The starting design is a nanobody of 117 residues, modelled against a bacterial anti-sigma factor antagonist from the Terrabacteria group. Every structure and binding effect described here is computed, not measured.

Target: MEVIQSIVQNVNVVRLAGDLDGNTAPGVQAQIMTLTSPNVKMILDMSGVSFMSSAGLRMLLVMYRTIMSQSGKVVLVGLSEDIRDTMLMTGFLDFFTYLETLDDGLKTFSL

Starting design: QVQLQESGGGLVQAGGSLRLSCKASGILLSDNVPTWYRQAPGKERELVALILIDGLTETVDSVKGRFTISRDNVQNTVYLEMNNLKPEDTAVYYCNAYNVAIKILYWGQGTQVTVSS

In silico complex, binder last:
């Protein structure tokens, strides 16, 4: 699991590559938490994630809570069909804005 | 055969409390993500609360601080404790359970909650 952070137009772009499971999710969560701050703008790019377990769902929920508690905004991009369906069926998509591409995500924060 | 059976609905005055139960048979709720949804007349079904396999919970903003989801794996039952009920909480409440590994969604039949002003 790789976590690649960059800043694009004042947006924290965090790209994940690898499986998001019980072994990897705690480390990803810890890294994302170092990037949160009041009013943070974050895009979580999941285009490199082909598998997500219940531990991955937990990480996403904790991330959401932390960002929202600090008046931030997080957008998900690049969800695979399987991950999108899992999030839809569990009700998780009600908590997130999700878009197809990084460019779409950046447009949400731009202008 | 899999069944989710909701109970505990009814008529209650505004400010009151109810506890909904959803008992599962044919599956283990510990292997699933249980969720409560509600549907008011003429509206789409909306999420109320969810509980993850490891017990982490979340509720939607409109009920945050008033509703609590919980699970008893020994009794194979998920609960929704509803406090400080408002007339806008009037709906049919449904439980479901989603098994992430096999990608099957199970629905209950629903229980009516009516909150009078």
């Amino acid at each position: 699991m790789e976590v690649i952070q960059s800043i694009v137009q004042n947006v924290n772009v965090v790209r994940l590559a690898g499986d998001l499971d019980g072994n990897t999710a705690p480390g990803v969560q810890a890294q994302i938490m170092t990037l949160t701050s009041p009013n943070v703008k974050m895009i979580l790019d999941m285009s490199g994630v082909s598998f997500m377990s219940s531990a991955g769902l937990r990480m996403l929920l904790v991330m959401y809570r932390t960002i929202m508690s600090q008046s931030g905004k997080v957008v998900l991009v690049g969800l695979s069909e399987d991950i999108r369906d899992t999030m839809l069926m569990t009700g998780f998509l009600d908590f997130f804005t999700y878009l197809e591409t990084l460019d779409d995500g950046l447009k949400t924060f731009s202008l | 055969q899999v069944q989710l059976q909701e109970s505990g609905g009814g008529l209650v005055q505004a400010g009151g409390s109810l506890r909904l139960s959803c008992k599962a048979s044919g599956i283990l709720l510990s292997d699933n993500v249980p969720t409560w949804y509600r549907q008011a007349p003429g509206k789409e079904r909306e999420l109320v609360a969810l509980i993850l396999i490891d017990g982490l919970t979340e509720t939607v903003d409109s009920v945050k601080g008033r509703f609590t989801i919980s699970r008893d794996n020994v009794q194979n039952t998920v609960y929704l404790e509803m406090n400080n009920l408002k007339p806008e909480d009037t709906a049919v409440y449904y439980c479901n359970a989603y098994n992430v590994a096999i990608k099957i969604l199970y629905w209950g039949q629903g229980t009516q909650v009516t909150v009078s002003s």

Residues are numbered sequentially along each chain, not by an antibody scheme. The binder's CDR2 lies along the target helix bearing S54, R58, L61 and R65, and also reaches the target's F92 and F95. Its CDR3 covers the target's helical T86, M89 and T90. The binder's V33, in CDR1, also meets target T90, while framework residues L47 and V60 rest against the target's G91 to F95 stretch. Each mutant is made from, and compared with, the working design, meaning the best one so far.

## Mutant 1: T57R+K103I

Q: The binder's T57, in CDR2, has a backbone hydrogen bond to target R65, and its K103, in CDR3, forms a salt bridge with target D82. How does T57R+K103I rate as a change to binding?

A: Very harmful, by prediction. The model finds no reliable placement for this binder. One swap brings a positive charge near target R65 and the other removes a charge pair, so either could be responsible.

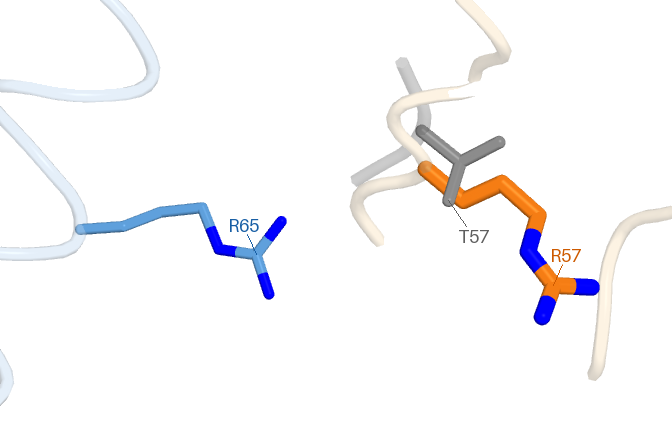
T57R beside target R65, with the old side chain gray, the new one orange and the target blue. These views use one predicted model apiece and draw its polar contacts as dashes; some don't hold up in repeat predictions, and the text doesn't count them.

## Mutant 2: E58L

Q: The binder's E58, in CDR2, touches target L61 and F95 and forms a salt bridge with target R65. Is E58L deleterious to binding?

A: No, it is predicted to be highly advantageous, and it joins the working design. The leucine nestles among target L61, Y64, R65, F92 and F95. Elsewhere, binder T35 gains a hydrogen bond to the backbone of target T90, and binder L50 reaches target G91. This patch is mostly nonpolar, so burying a leucine probably pays better than holding a carboxylate there, even with a salt bridge.

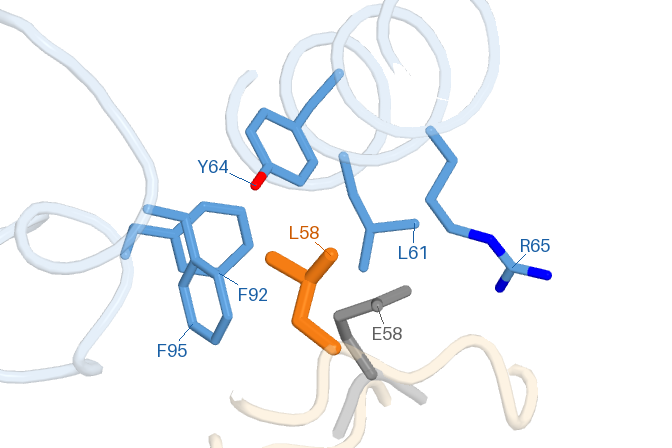
E58L among target L61, Y64, R65, F92 and F95.

## Mutant 3: N96L

Q: The binder's N96, at the base of CDR3, only grazes target M89. Does N96L improve, impair or maintain binding?

A: It is predicted to impair binding severely. The leucine finds no lasting partner on the target. The binder also loses the T35 hydrogen bond, L50's contact with target G91 and L56's with target R58. Losses this scattered suggest that the asparagine helps shape the binding face.

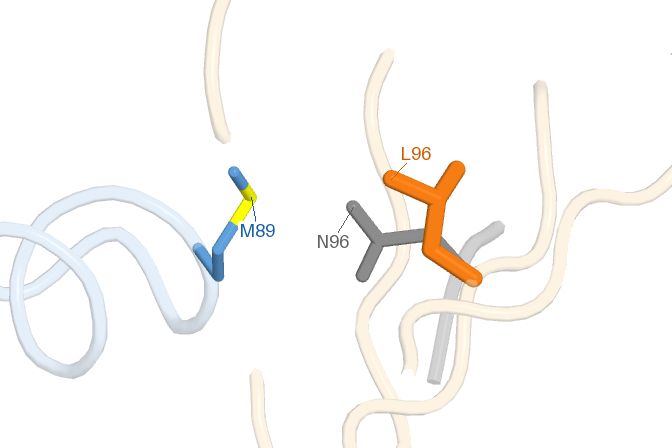
N96L near target M89.

## Mutant 4: V100Y

Q: The binder's V100, in CDR3, rests against target T86. After V100Y, does binding go down?

A: Yes, predicted binding falls sharply, and no convincing complex emerges. A tyrosine ring may be too large for the space that valine occupies.

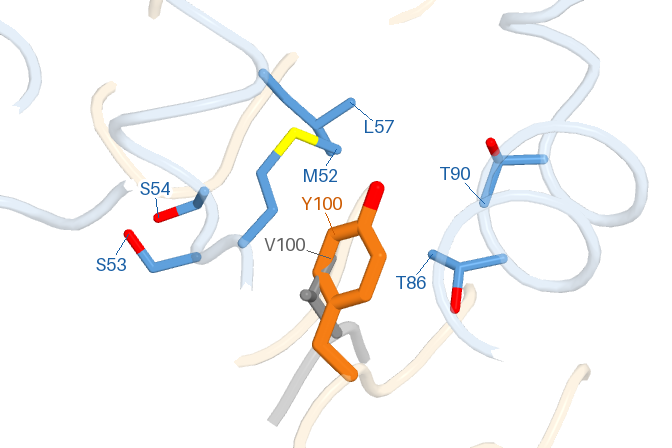
V100Y with target M52, S53, S54, L57, T86 and T90.

## Mutant 5: Y98F

Q: The binder's Y98, in CDR3, lies across target T86, M89 and T90. Does Y98F strengthen binding?

A: No, predicted binding gets much weaker. Phenylalanine touches the same residues, and the binder even gains a hydrogen bond from K103 to target T86 and a contact from L105 to target M89. However, the T35 hydrogen bond disappears, and binder L47 and L50 leave target G91. The hydroxyl may help seat the binder, though the contacts reveal no specific partner for it.

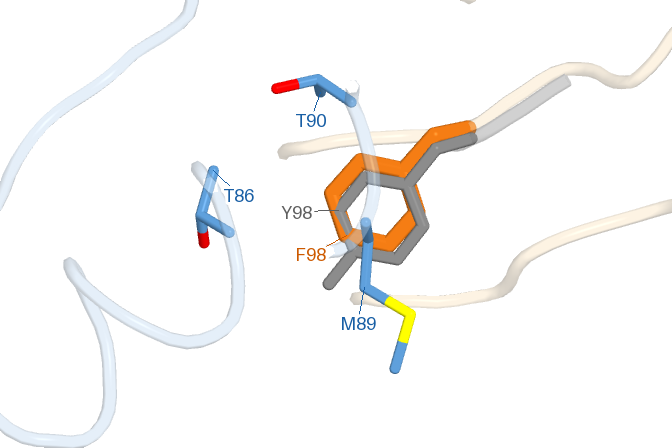
Y98F against target T86, M89 and T90.

## Mutant 6: T35D+L50Q

Q: The binder's T35, in CDR1, hydrogen-bonds to the backbone of target T90, and its L50, in CDR2, touches target G91 and F92. How would T35D+L50Q change the interaction?

A: It is expected to weaken it greatly, and the binder's position becomes uncertain. Burying a new charge could be costly, as could placing an amide against a phenyl ring. The two effects cannot be separated here.

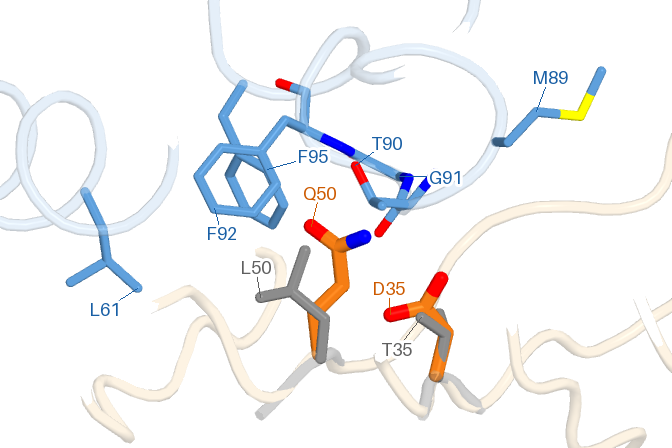
T35D+L50Q laid onto the earlier design's pose, with target L61, M89, T90, G91, F92 and F95.

## Mutant 7: Y98R

Q: The binder's Y98 covers target T86, M89 and T90. How does Y98R rate as a change to binding?

A: Strongly harmful in the prediction, with no trustworthy docked arrangement. A flexible, charged arginine is probably a poor substitute for a flat ring on this uncharged surface.

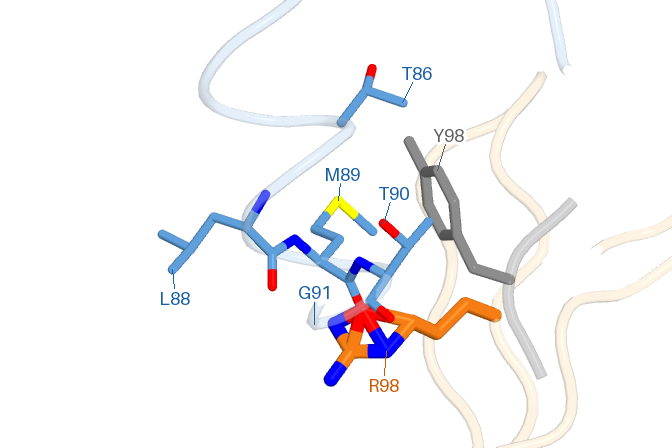
Y98R with target T86, L88, M89, T90 and G91.

## Mutant 8: T57S

Q: The binder's T57 uses its backbone to hydrogen-bond with target R65. Is T57S deleterious to binding?

A: No, it is predicted to be advantageous, and the working design now carries E58L+T57S. The serine only brushes target L61 and R65, while binder L50 picks up a contact with target F95. Dropping a methyl group may let CDR2 settle differently, but the local contacts do not explain the gain.

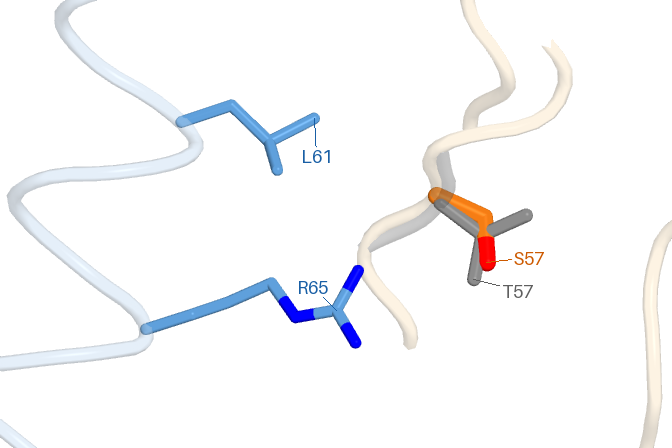
T57S near target L61 and R65.

## Mutant 9: Y98I

Q: The ring of binder Y98 sits on target T86, M89 and T90. Does Y98I improve, impair or maintain binding?

A: The prediction is a major impairment, and the model cannot place the binder with confidence. Nonpolar character alone seems insufficient, perhaps because branched isoleucine lacks tyrosine's reach, flat face and hydroxyl.

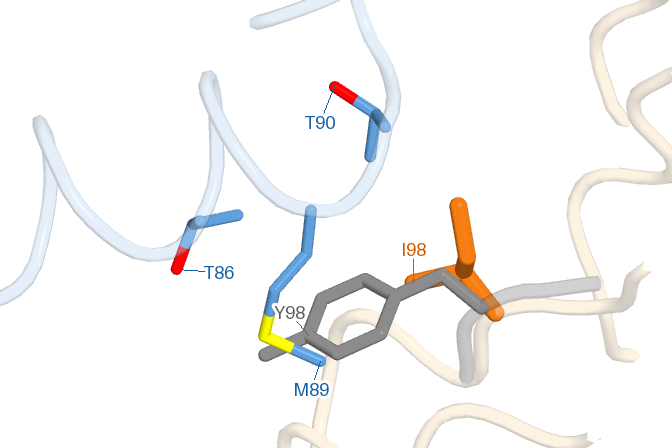
Y98I with target T86, M89 and T90.

## Mutant 10: V100N

Q: The binder's V100 makes a nonpolar contact with target T86. Does binding drop after V100N?

A: Yes, computed binding drops steeply. Asparagine stays against target T86 and adds a hydrogen bond to it. That bond may not repay the cost of pulling an amide out of water. Together with V100Y, this suggests a site suited to a small nonpolar side chain.

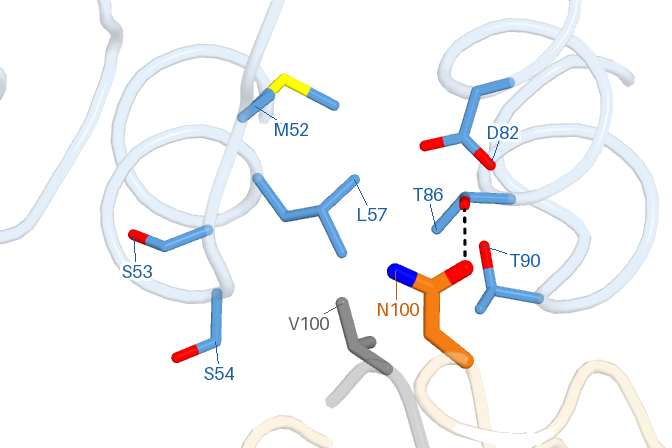
V100N with target M52, S53, S54, L57, D82, T86 and T90.

## Mutant 11: L58E

Q: The binder's L58 sits among target L61, Y64, R65, F92 and F95. Does L58E strengthen binding?

A: No, predicted binding gets weaker. Glutamate restores the salt bridge with target R65 and still touches target L61 and F95, but gives up Y64 and F92. This reversal, now with binder S57 alongside, supports the inference that filling the nonpolar patch is worth more than the charge pair.

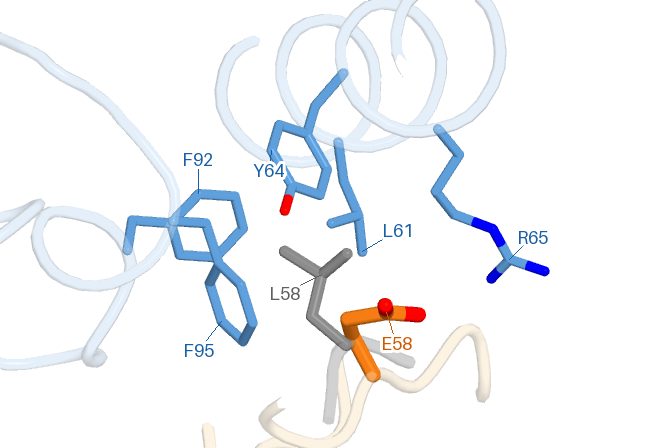
L58E among target L61, Y64, R65, F92 and F95.

## Mutant 12: L56I+Y98S

Q: The binder's L56, in CDR2, leans on target R58 and L61, and its Y98 spans target T86, M89 and T90. How would L56I+Y98S change the interaction?

A: It would weaken it greatly, according to the model. The isoleucine touches target L61 and R65. The serine hydrogen-bonds to the backbone of target M89 and keeps contact with M89 and T90, but not T86. Binder L105 reaches target M89, while binder V33, L47 and L50 lose target T90, D94 and G91, respectively. Earlier results make the loss of tyrosine a plausible cause, but L56I is not tested alone.

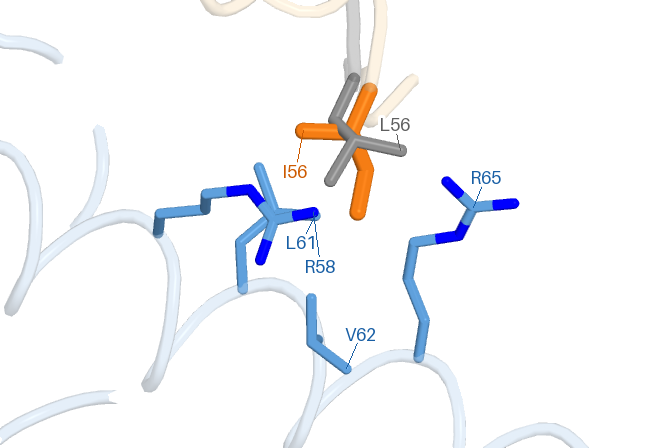
L56I with target R58, L61, V62 and R65.

## Mutant 13: P34T+I53D

Q: In the working design, neither binder P34, in CDR1, nor binder I53, in CDR2, holds a lasting contact with the target. How does P34T+I53D rate as a change to binding?

A: Beneficial, by prediction, and both swaps join E58L+T57S in the working design. The aspartate hydrogen-bonds to target S54, while the threonine stays clear of the target. Binder V100 also reaches target S54, and binder L50 leaves target G91. A carboxylate suits a serine hydroxyl, but replacing proline could also relax CDR1, so neither swap can take sole credit.

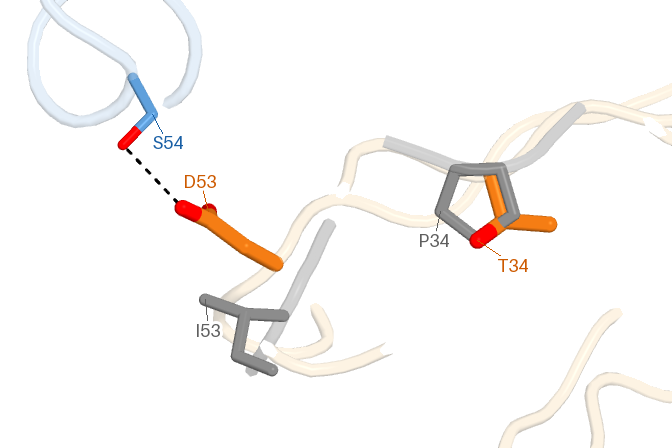
P34T+I53D with target S54.

## Mutant 14: L52F

Q: The binder's L52, in CDR2, fits against target R58, L61 and F92. Is L52F deleterious to binding?

A: Yes, it is predicted to be highly deleterious. The ring keeps those partners and adds target L57. Binder Y37 gains a hydrogen bond to the backbone of target G91, and binder L105 touches target M89. Yet binder L56 loses target L61, and binder L58 loses target Y64. The larger side chain may lever its CDR2 neighbours away from the helix.

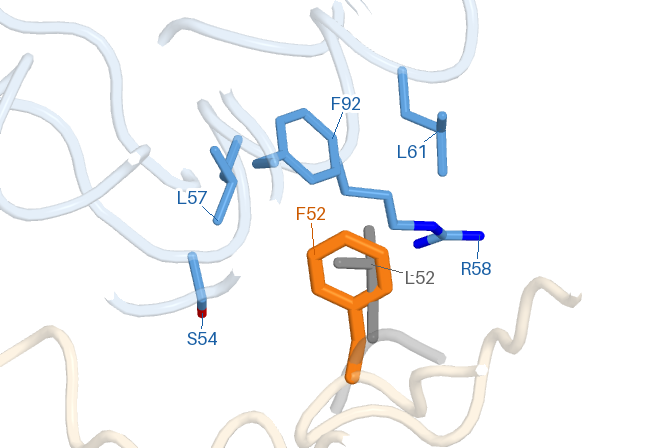
L52F with target S54, L57, R58, L61 and F92.

## Mutant 15: V100N

Q: The binder's V100 now touches target S53 and S54 as well as T86. In this setting, does V100N improve, impair or maintain binding?

A: Again, it is predicted to impair binding severely. Asparagine hydrogen-bonds to target T86, as does binder K103, but valine's close fit is gone, and binder D54 lies less snugly against target R58. Added hydrogen bonds apparently cannot replace a compact nonpolar contact here.

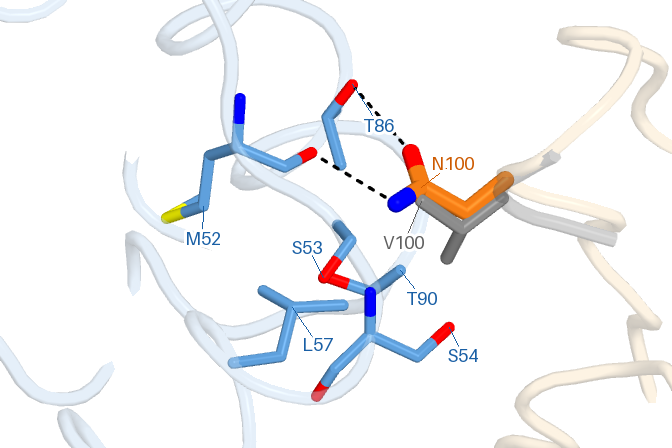
V100N with target M52, S53, S54, L57, T86 and T90.

## Mutant 16: Y98N

Q: The binder's Y98 still rests on target T86, M89 and T90. After Y98N, does binding go down?

A: Yes, predicted binding goes far down. Asparagine touches target M89 and T90 but not T86, and binder V100 loses target S54. Considering all the swaps at this position, the site seems to need tyrosine's ring and hydroxyl together.

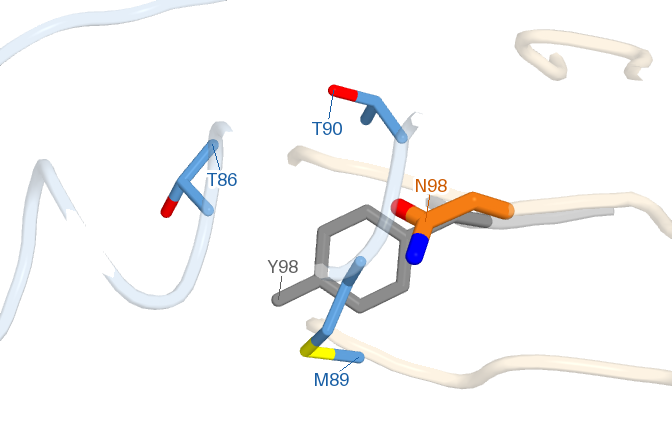
Y98N with target T86, M89 and T90.

## What this target wants

The best design is mutant 13, which carries P34T+I53D+T57S+E58L. It has a confidently modelled interface and is predicted to bind far better than the starting design.

Final design: QVQLQESGGGLVQAGGSLRLSCKASGILLSDNVTTWYRQAPGKERELVALILDDGLSLTVDSVKGRFTISRDNVQNTVYLEMNNLKPEDTAVYYCNAYNVAIKILYWGQGTQVTVSS

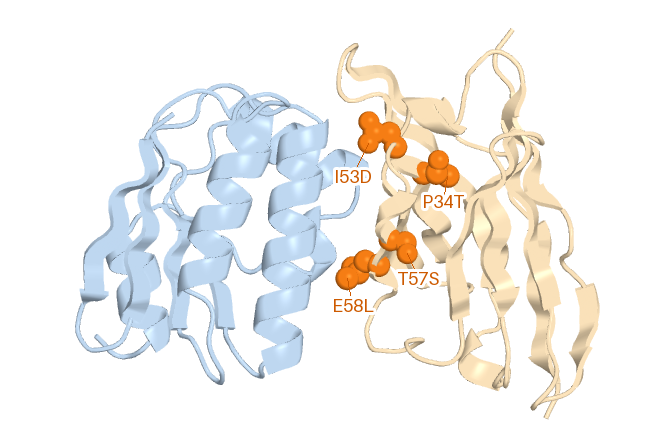
The whole final complex, with the target pale blue, the binder pale orange and the side chains that differ from the start as orange spheres.

The predictions favor a nonpolar core over target L61, Y64, F92 and F95, supplied by binder leucines at 50, 52, 56 and 58. Leucine is preferred to glutamate at 58 and to phenylalanine at 52. In the binder's CDR3, they favor tyrosine at 98, across target T86, M89 and T90, and a compact valine at 100, against target S53, S54 and T86.

Polar contacts border this core. Binder D54 pairs with target R58, and the backbone of binder S57, where serine is favored over threonine, bonds to target R65 in the final model. Binder D53 bonds to target S54, although its predicted benefit is seen only together with T34.

The predictions argue against enlarging binder 52 or 100, replacing binder Y98, putting leucine at binder 96, or making the paired swaps T57R+K103I and T35D+L50Q. Above all, they discourage trading a well-fitted nonpolar contact for a hydrogen bond or salt bridge.